A binder for this site on a P-II family nitrogen regulator from Eubacteriales had to cover aromatic and aliphatic side chains interspersed with lysines and acidic residues. Burying the oily surface favors association, but any charged or polar group buried with it gives up water and needs a new partner.

Target sequence: MELSRIEIITNNSKIEALKNAMGKYGITGMTVSQVLGCGVQFGTQEYEVEQKKEPTLLPKDLVMLVLPTKDVPAFLKFVQEELYTGHIGDGKIFVSAVTNAIRVRTGEDGLDALCQN

Starting nanobody sequence: QVQLQESGGGLVQAGGSLRLSCAASGRTSSIHAMGWFRQAPGKEREFVATILLSIDFTYYTDSVKGRFTISRDNAKNTVYLQMNSLKPDDTAVYYCAASTRKTPFISLERLYDYWGQGTQVTVSS

A model of the two together, with the target as the first chain:
Amino acid sequence: MELSRIEIITNNSKIEALKNAMGKYGITGMTVSQVLGCGVQFGTQEYEVEQKKEPTLLPKDLVMLVLPTKDVPAFLKFVQEELYTGHIGDGKIFVSAVTNAIRVRTGEDGLDALCQN
Amino acid sequence: QVQLQESGGGLVQAGGSLRLSCAASGRTSSIHAMGWFRQAPGKEREFVATILLSIDFTYYTDSVKGRFTISRDNAKNTVYLQMNSLKPDDTAVYYCAASTRKTPFISLERLYDYWGQGTQVTVSS
């Protein structure tokens, strides 16, 4: 079974709403990392002239999970609907291939490593 | 602990419509998702559509998107599949399925714990 990693970058203020929505969807395995990020938003630059061209790093949350590739379109539809309603804001979602997942305790791999026993 | 009963199948001409119903009984408060799968002769059973009952999120396989609509009756634990613009390729036994596991794998047959007996839909050319 093909697997995909999904990474969602969102503002720290949106993480609790996203976690709640994802729980209702059925997500039980996700990892959240606190990160610093920058984008193409230059409208919030400080007044200091000497710093006017450098990117500003802001607190963001990176949410990571792995799904079967065939379920990714459904999940993206769900998250995009939540983003449109204002829960996620201007976050980004990255999808990448995952060649395998392994549950360390049992040696189960692929989809079985992601399913609850 | 959940029983599912389909109804509404039958014979219809291409371009016609049918509405399938699936009534759930038993421990229905534990149901996370209800959906429809179908099996044509000589083919594997395939995902058609699902609804996540707590949030009314719906999802469809590409071949039926825009033609089929899944919905629910809040009062009766009944899920419907409105099938419009039917094609001969839609001919199959349609199965209602339910999952009591809260998982994100909503299109995977293996994660649906309860199944109805199926209802035949035949679309003539």
């Amino acid at each position: 079974m093909e697997l995909s990693r999904i990474e969602i970058i969102t503002n720290n203020s949106k993480i609790e709403a996203l976690k709640n929505a994802m729980g209702k969807y059925g997500i039980t395995g996700m990892t959240v990392s606190q990160v610093l990020g920058c984008g193409v938003q230059f409208g919030t630059q400080e007044y200091e002239v000497e710093q006017k061209k450098e990117p500003t790093l802001l607190p963001k949350d990176l949410v990571m999970l792995v799904l079967p590739t065939k379920d990714v379109p459904a999940f993206l539809k769900f998250v995009q609907e939540e983003l449109y309603t204002g829960h996620i804001g201007d976050g980004k979602i990255f999808v990448s291939a995952v060649t395998n997942a392994i549950r360390v305790r049992t040696g189960e791999d692929g989809l079985d490593a992601l399913c609850q026993n | 602990q959940v029983q599912l009963q389909e109804s509404g199948g039958g014979l219809v001409q291409a371009g016609g419509s049918l509405r399938l119903s699936c009534a759930a009984s038993g421990r229905t408060s534990s149901i996370h998702a209800m959906g429809w799968f179908r099996q044509a002769p000589g083919k594997e059973r395939e995902f058609v559509a699902t609804i996540l009952l707590s949030i009314d999120f719906t999802y469809y396989t590409d071949s039926v998107k825009g033609r089929f609509t899944i919905s629910r009756d809040n009062a009766k634990n009944t899920v419907y599949l409105q099938m419009n613009s039917l094609k001969p390729d839609d001919t199959a036994v349609y199965y209602c399925a339910a999952s009591t596991r809260k998982t994100p794998f909503i299109s995977l047959e293996r994660l649906y714990d309860y199944w109805g007996q199926g209802t035949q839909v035949t679309v003539s050319s």

Every structure and outcome here was a computed prediction, with nothing measured at the bench. Residues were numbered sequentially along each chain, without an antibody numbering scheme. The binder started with CDR2 against the target's Tyr25, Lys77 and Phe78, and CDR3 reaching from Tyr25 toward Pro68 and Asp71. Each trial was built on the best design so far, called the working design.

## Trial 1: P104V

The binder's Pro104, in CDR3, packed against the target's Tyr25, Gly26, Ile27 and Leu67. The P104V variant was predicted to bind far worse and was set aside. No reliable pose emerged. Valine is similar in size but lacks the ring that restrains the backbone, so proline may have been shaping the loop as well as filling space.

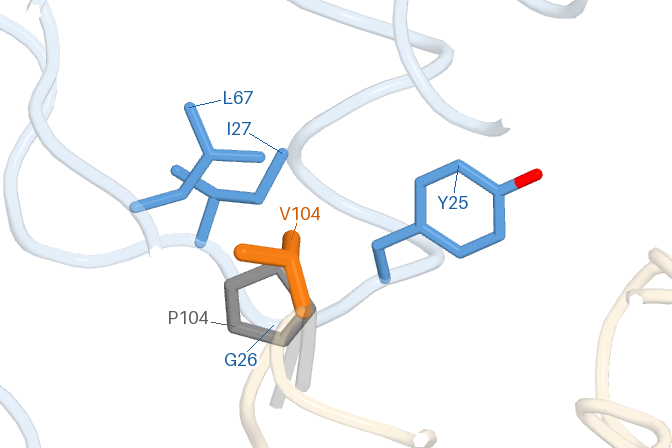
P104V beside the target's Tyr25, Gly26, Ile27 and Leu67, with the old side chain gray, the new one orange and target residues blue. Each close-up shows one of several predicted models, with close polar atoms joined by dashes; the text goes by what most predictions agree on, which may be fewer bonds.

## Trial 2: L108W

Leu108, also in CDR3, lay against the target's Met1, Pro68, Lys70 and Leu111. L108W was predicted to make a much poorer binder than the working design and was dropped. The complex could not be modelled with confidence. Perhaps the loop, in this sequence, could not settle around the larger ring.

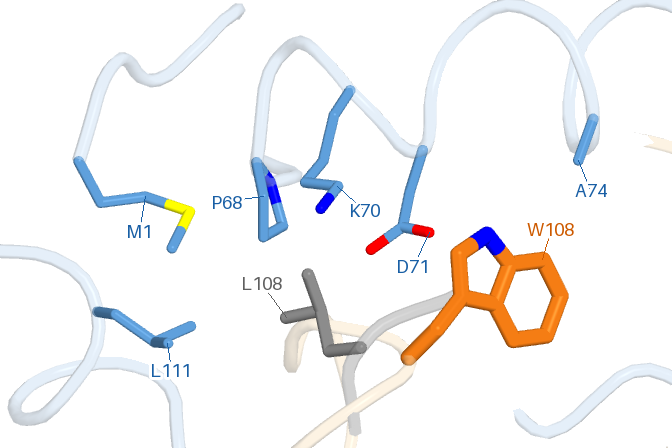
L108W laid onto the earlier pose, near the target's Met1, Pro68, Lys70 and Asp71.

## Trial 3: P104Y+R110T

The binder's Pro104 sat on the patch around target Tyr25, while its Arg110 touched target Leu111 and formed a salt bridge with target Asp112. Carrying P104Y+R110T, the binder was expected to attach far less firmly, and neither replacement was kept. Its placement was uncertain. Losing either the proline ring or the charge pair could have been responsible.

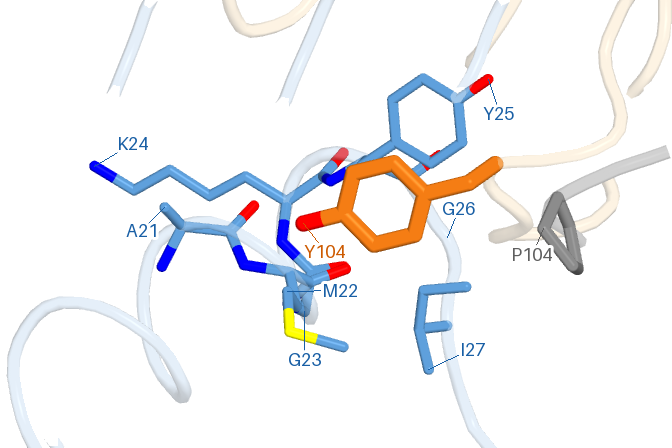
P104Y laid onto the earlier pose, near the target's Lys24, Tyr25, Gly26 and Ile27.

## Trial 4: S107H

Ser107 in CDR3 hydrogen-bonded to the target's Asp71 through both backbone and side chain. For S107H, predicted affinity fell sharply, so serine stayed. There was no dependable pose to inspect, but an imidazole probably could not reproduce the short reach of a hydroxyl to that carboxylate.

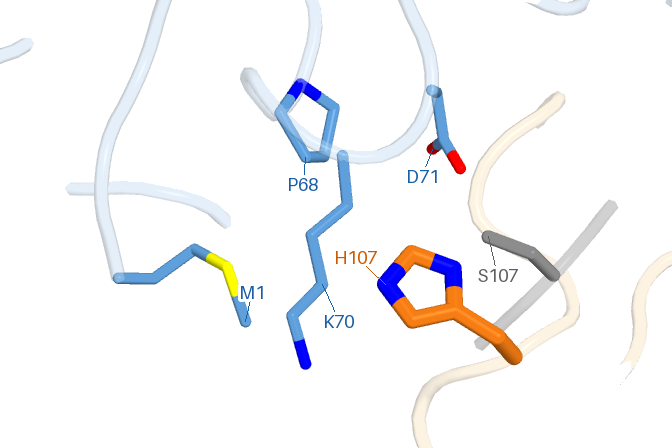
S107H near the target's Met1, Pro68, Lys70 and Asp71.

## Trial 5: L52I+T103S

Leu52 in CDR2 packed on the target's Tyr25, and Thr103 in CDR3 only grazed Tyr25 and Gly26. L52I+T103S was expected to strengthen the complex, and it became the working design. Ile52 and Ser103 kept the same partners, so the contacts did not explain the gain, and neither replacement could be credited alone.

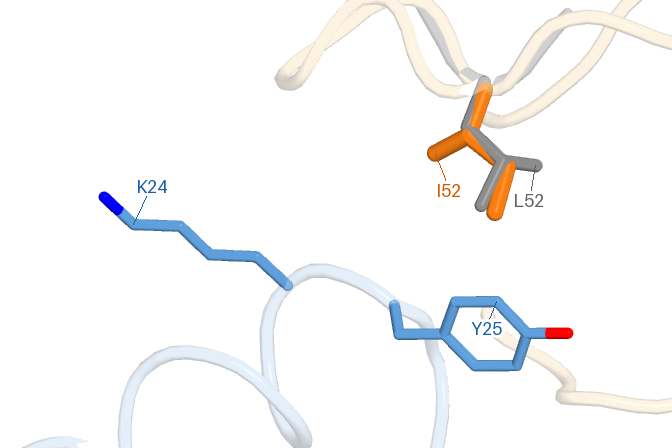
L52I beside the target's Lys24 and Tyr25.

## Trial 6: T58I+Y59K+L108R

In CDR2, the backbone of Thr58 hydrogen-bonded to the target's Lys77, and Tyr59 covered its Pro73, Ala74 and Lys77. The binder's Leu108 rested on the patch around target Pro68. The T58I+Y59K+L108R variant was predicted to bind much worse and was discarded. It had no trustworthy pose. Two packing residues had become cations near the target's Lys70 and Lys77, making repulsion a plausible but untested cause.

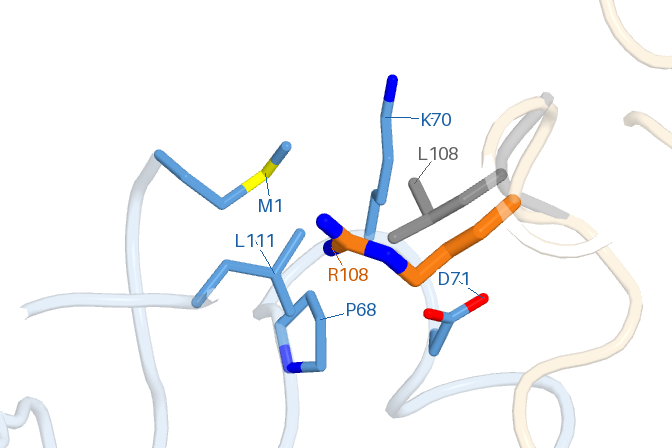
L108R laid onto the earlier pose, near the target's Met1, Pro68, Lys70 and Asp71.

## Trial 7: I52L+T58L+P104L

The binder's Ile52 and Pro104 both touched target Tyr25, and the backbone of its Thr58 bonded to target Lys77. I52L+T58L+P104L was predicted to leave a far poorer binder and was not adopted. No convincing complex formed. Leucine at 52 had been tolerated in the starting design, so suspicion fell on the other two replacements, especially the loss of proline.

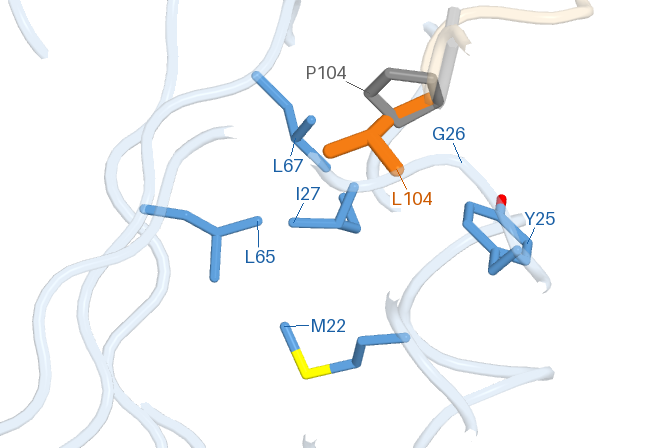
P104L laid onto the earlier pose, near the target's Tyr25, Ile27, Leu65 and Leu67.

## Trial 8: S107D

The binder's Ser107 still made its hydrogen bonds to target Asp71. With S107D, attachment was expected to be far less firm, and serine was retained. The pose was unresolved. The likely cost was trading a hydrogen-bond donor for a negative charge facing another negative charge.

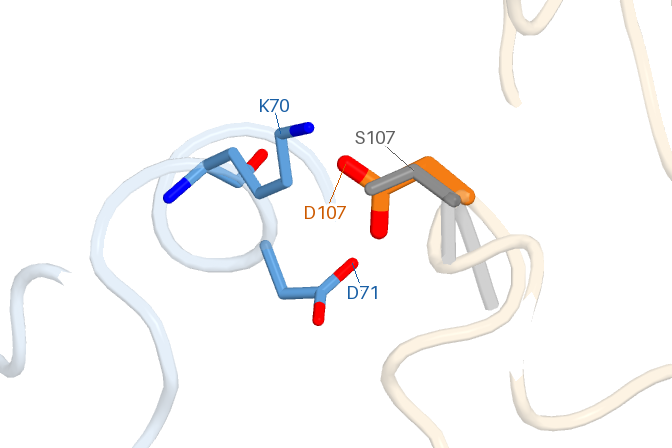
S107D laid onto the earlier pose, beside the target's Lys70 and Asp71.

## Trial 9: K102Q+F105R

In CDR3, Lys102 only brushed the target's Gly23 and Gly26, whereas Phe105 packed on its Leu67, Pro68, Leu111, Leu114 and Cys115. Computed affinity dropped steeply for K102Q+F105R, and both were left behind. The binder could not be placed reliably. Putting a charge on that oily surface seemed the likelier cause, though F105R was not tested alone.

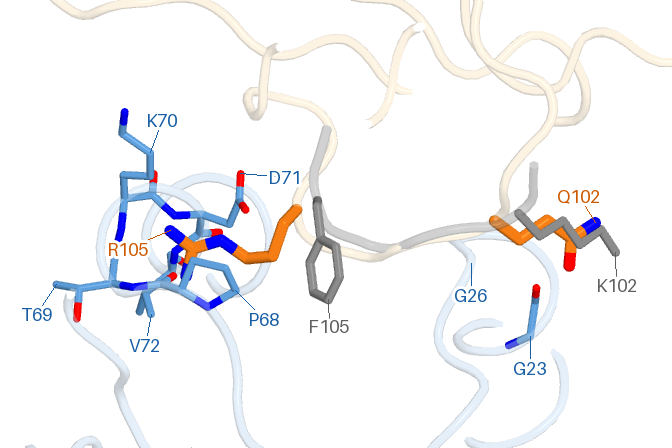
F105R and K102Q laid onto the earlier pose, near the target's Gly23, Gly26, Pro68 and Asp71.

## Trial 10: L108W

The binder's Leu108 still contacted the target's Met1, Pro68, Lys70 and Leu111, now in a design containing Ile52 and Ser103. L108W was expected to weaken the complex greatly and was rejected. The pose was again uncertain, suggesting that those two earlier replacements had not helped the loop accommodate tryptophan.

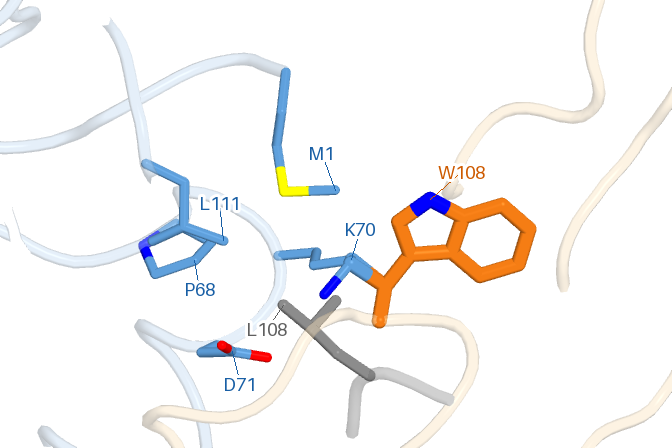
L108W near the target's Met1, Pro68, Lys70, Asp71 and Leu111.

## Trial 11: S107T

The binder's Ser107 engaged target Asp71 with its backbone and its hydroxyl. The S107T variant was predicted to bind better and became the working design. Thr107 preserved both interactions and also packed against Asp71. Unlike histidine or aspartate, threonine kept a short hydroxyl donor, and its extra methyl group probably made the fit snugger.

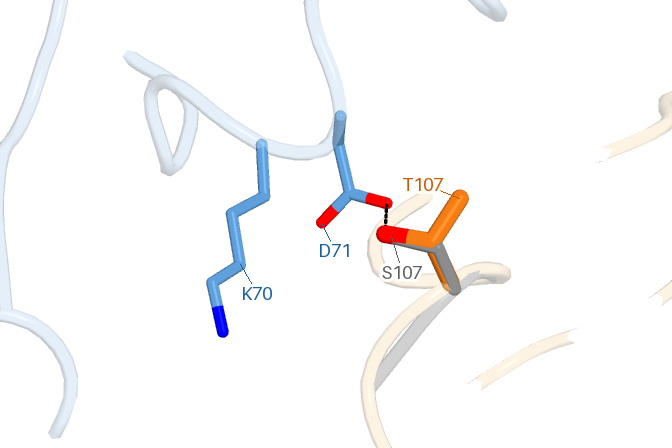
S107T beside the target's Lys70 and Asp71.

## Trial 12: L108W

The binder's Leu108, now next to Thr107, packed on the target's Met1, Pro68 and Lys70. Against the working design, L108W was predicted to give a much poorer binder, so leucine remained. The pose shifted, leaving Trp108 without a steady contact. The binder's Ile106 and Thr107 lost their backbone hydrogen bonds to target Asp71, and Ile106 left target Ala74. The loop had apparently given up contacts without the new ring supplying any.

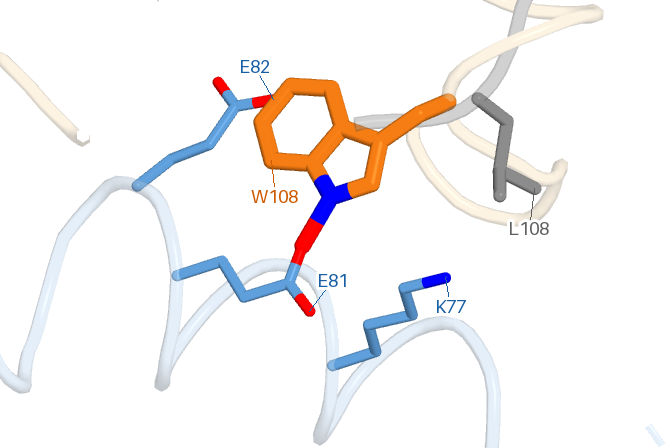
L108W with the old binder laid onto the new pose, near the target's Lys77, Glu81 and Glu82.

## Trial 13: F57Y+R101K+P104R

Phe57 in CDR2 packed on the target's Tyr25, Lys77 and Phe78. In CDR3, Arg101 had no lasting contact, and Pro104 touched target Tyr25, Gly26, Ile27 and Leu67. Carrying F57Y+R101K+P104R, the binder was expected to hold far less firmly, and the set was dropped.

Tyr57 kept its packing and added hydrogen bonds to the backbone of target Ala74 and Phe78, while Lys101 grazed target Asn117. The binder's Lys102 gained a bond to the target's Gly23 backbone and packing on Gly26. Arg104 bonded to the target's Val66 backbone and still touched Leu67, but no longer covered Tyr25, Gly26 or Ile27. The new hydrogen bonds may have been poor compensation for proline's fit.

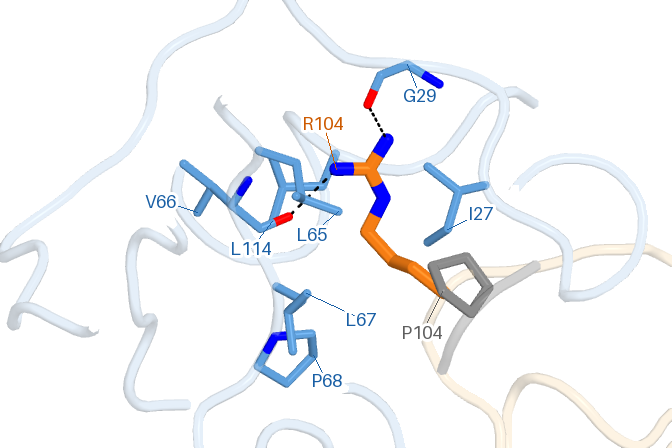
P104R near the target's Ile27, Leu65, Val66 and Leu67.

## Trial 14: S103T+L108W+L111E

The binder's Ser103 skimmed target Tyr25 and Gly26, its Leu108 packed on target Met1, Pro68 and Lys70, and its own Leu111 made no steady contact. For S103T+L108W+L111E, predicted affinity rose, and this became the working design.

Trp108 packed on the target's Met1, Pro68, Lys70, Asp71 and Leu111 and hydrogen-bonded to Asp71. Thr103 remained peripheral, and Glu111 had no stable partner on the target. The binder's Phe57, Tyr59 and Lys102 gained packing on target Glu81, Lys77 and Gly26, respectively, although Ile106 and Thr107 lost the same contacts as in trial 12.

Only Thr103 and Glu111 separated this variant from that one. One or both may have let the loop seat the indole, which offers a broad face and an NH donor. Thr103 had not been enough in the starting background of trial 2, but Glu111 was never tested alone.

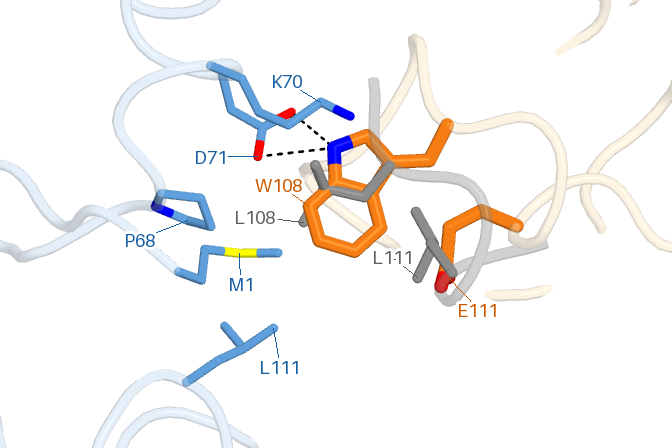
L108W and the binder's L111E, with the target's Met1, Pro68, Lys70, Asp71 and Leu111.

## Trial 15: T103S+P104L

The binder's Thr103 lightly touched target Tyr25 and Gly26, while Pro104 packed on those residues, Ile27 and Leu67. T103S+P104L was expected to weaken the complex severely and was not kept. No credible pose was found. Removing proline was the likelier cause, though Ser103 might also have unsettled Trp108.

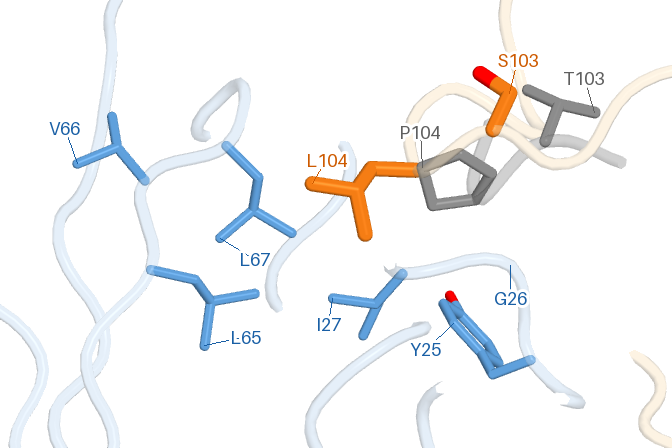
P104L and T103S near the target's Tyr25, Gly26, Ile27 and Leu67.

## Trial 16: F57E

The binder's Phe57 lay against the target's Tyr25, Lys77, Phe78 and Glu81. The F57E variant was predicted to bind far worse, so phenylalanine stayed. Its pose could not be established. Glutamate might have paired with Lys77, but it removed a ring from an aromatic cluster and probably brought negative charge close to Glu81.

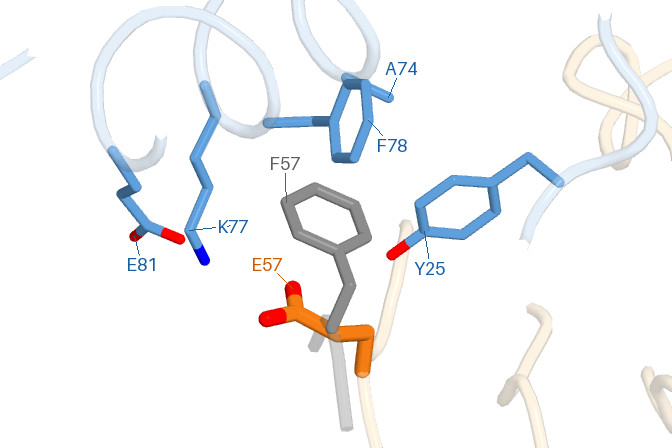
F57E near the target's Tyr25, Lys77, Phe78 and Glu81.

## What the predictions favored

The best design came from trial 14 and carried L52I+S107T+L108W+L111E, with position 103 back at threonine. Its interface was modelled confidently, and it was predicted to bind far better than the start.

Final sequence: QVQLQESGGGLVQAGGSLRLSCAASGRTSSIHAMGWFRQAPGKEREFVATIILSIDFTYYTDSVKGRFTISRDNAKNTVYLQMNSLKPDDTAVYYCAASTRKTPFITWEREYDYWGQGTQVTVSS

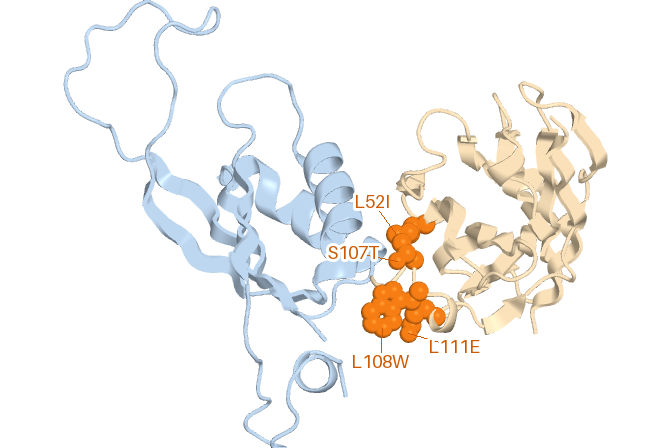
The final complex, with the target pale blue, the binder pale orange and side chains that differ from the start as orange spheres.

The predictions favored a largely nonpolar cover for the target's Tyr25, supplied by the binder's His32, Ile52, Ile55, Phe57, Pro104 and Ile106, with His32 also bonding to its backbone. Position 57 appeared to need a ring against target Phe78. Beside it, the Thr58 backbone and Tyr59 held target Lys77. Position 104 favored proline, since every variant lacking it fared far worse, although only valine was tested alone.

Around the target's Pro68 and Asp71, the models favored an aromatic at binder position 105 and a small hydroxyl residue at 107. Threonine improved on serine there, though it was no longer a main contact in the final complex. Position 108 suited leucine, or tryptophan in the company of Thr103, Thr107 and Glu111.

The changes to avoid, by these predictions, were an acid or a bulky ring at 107, tryptophan at 108 without its supporting sequence, and charged side chains in place of the packing residues, a pattern isolated only at 57.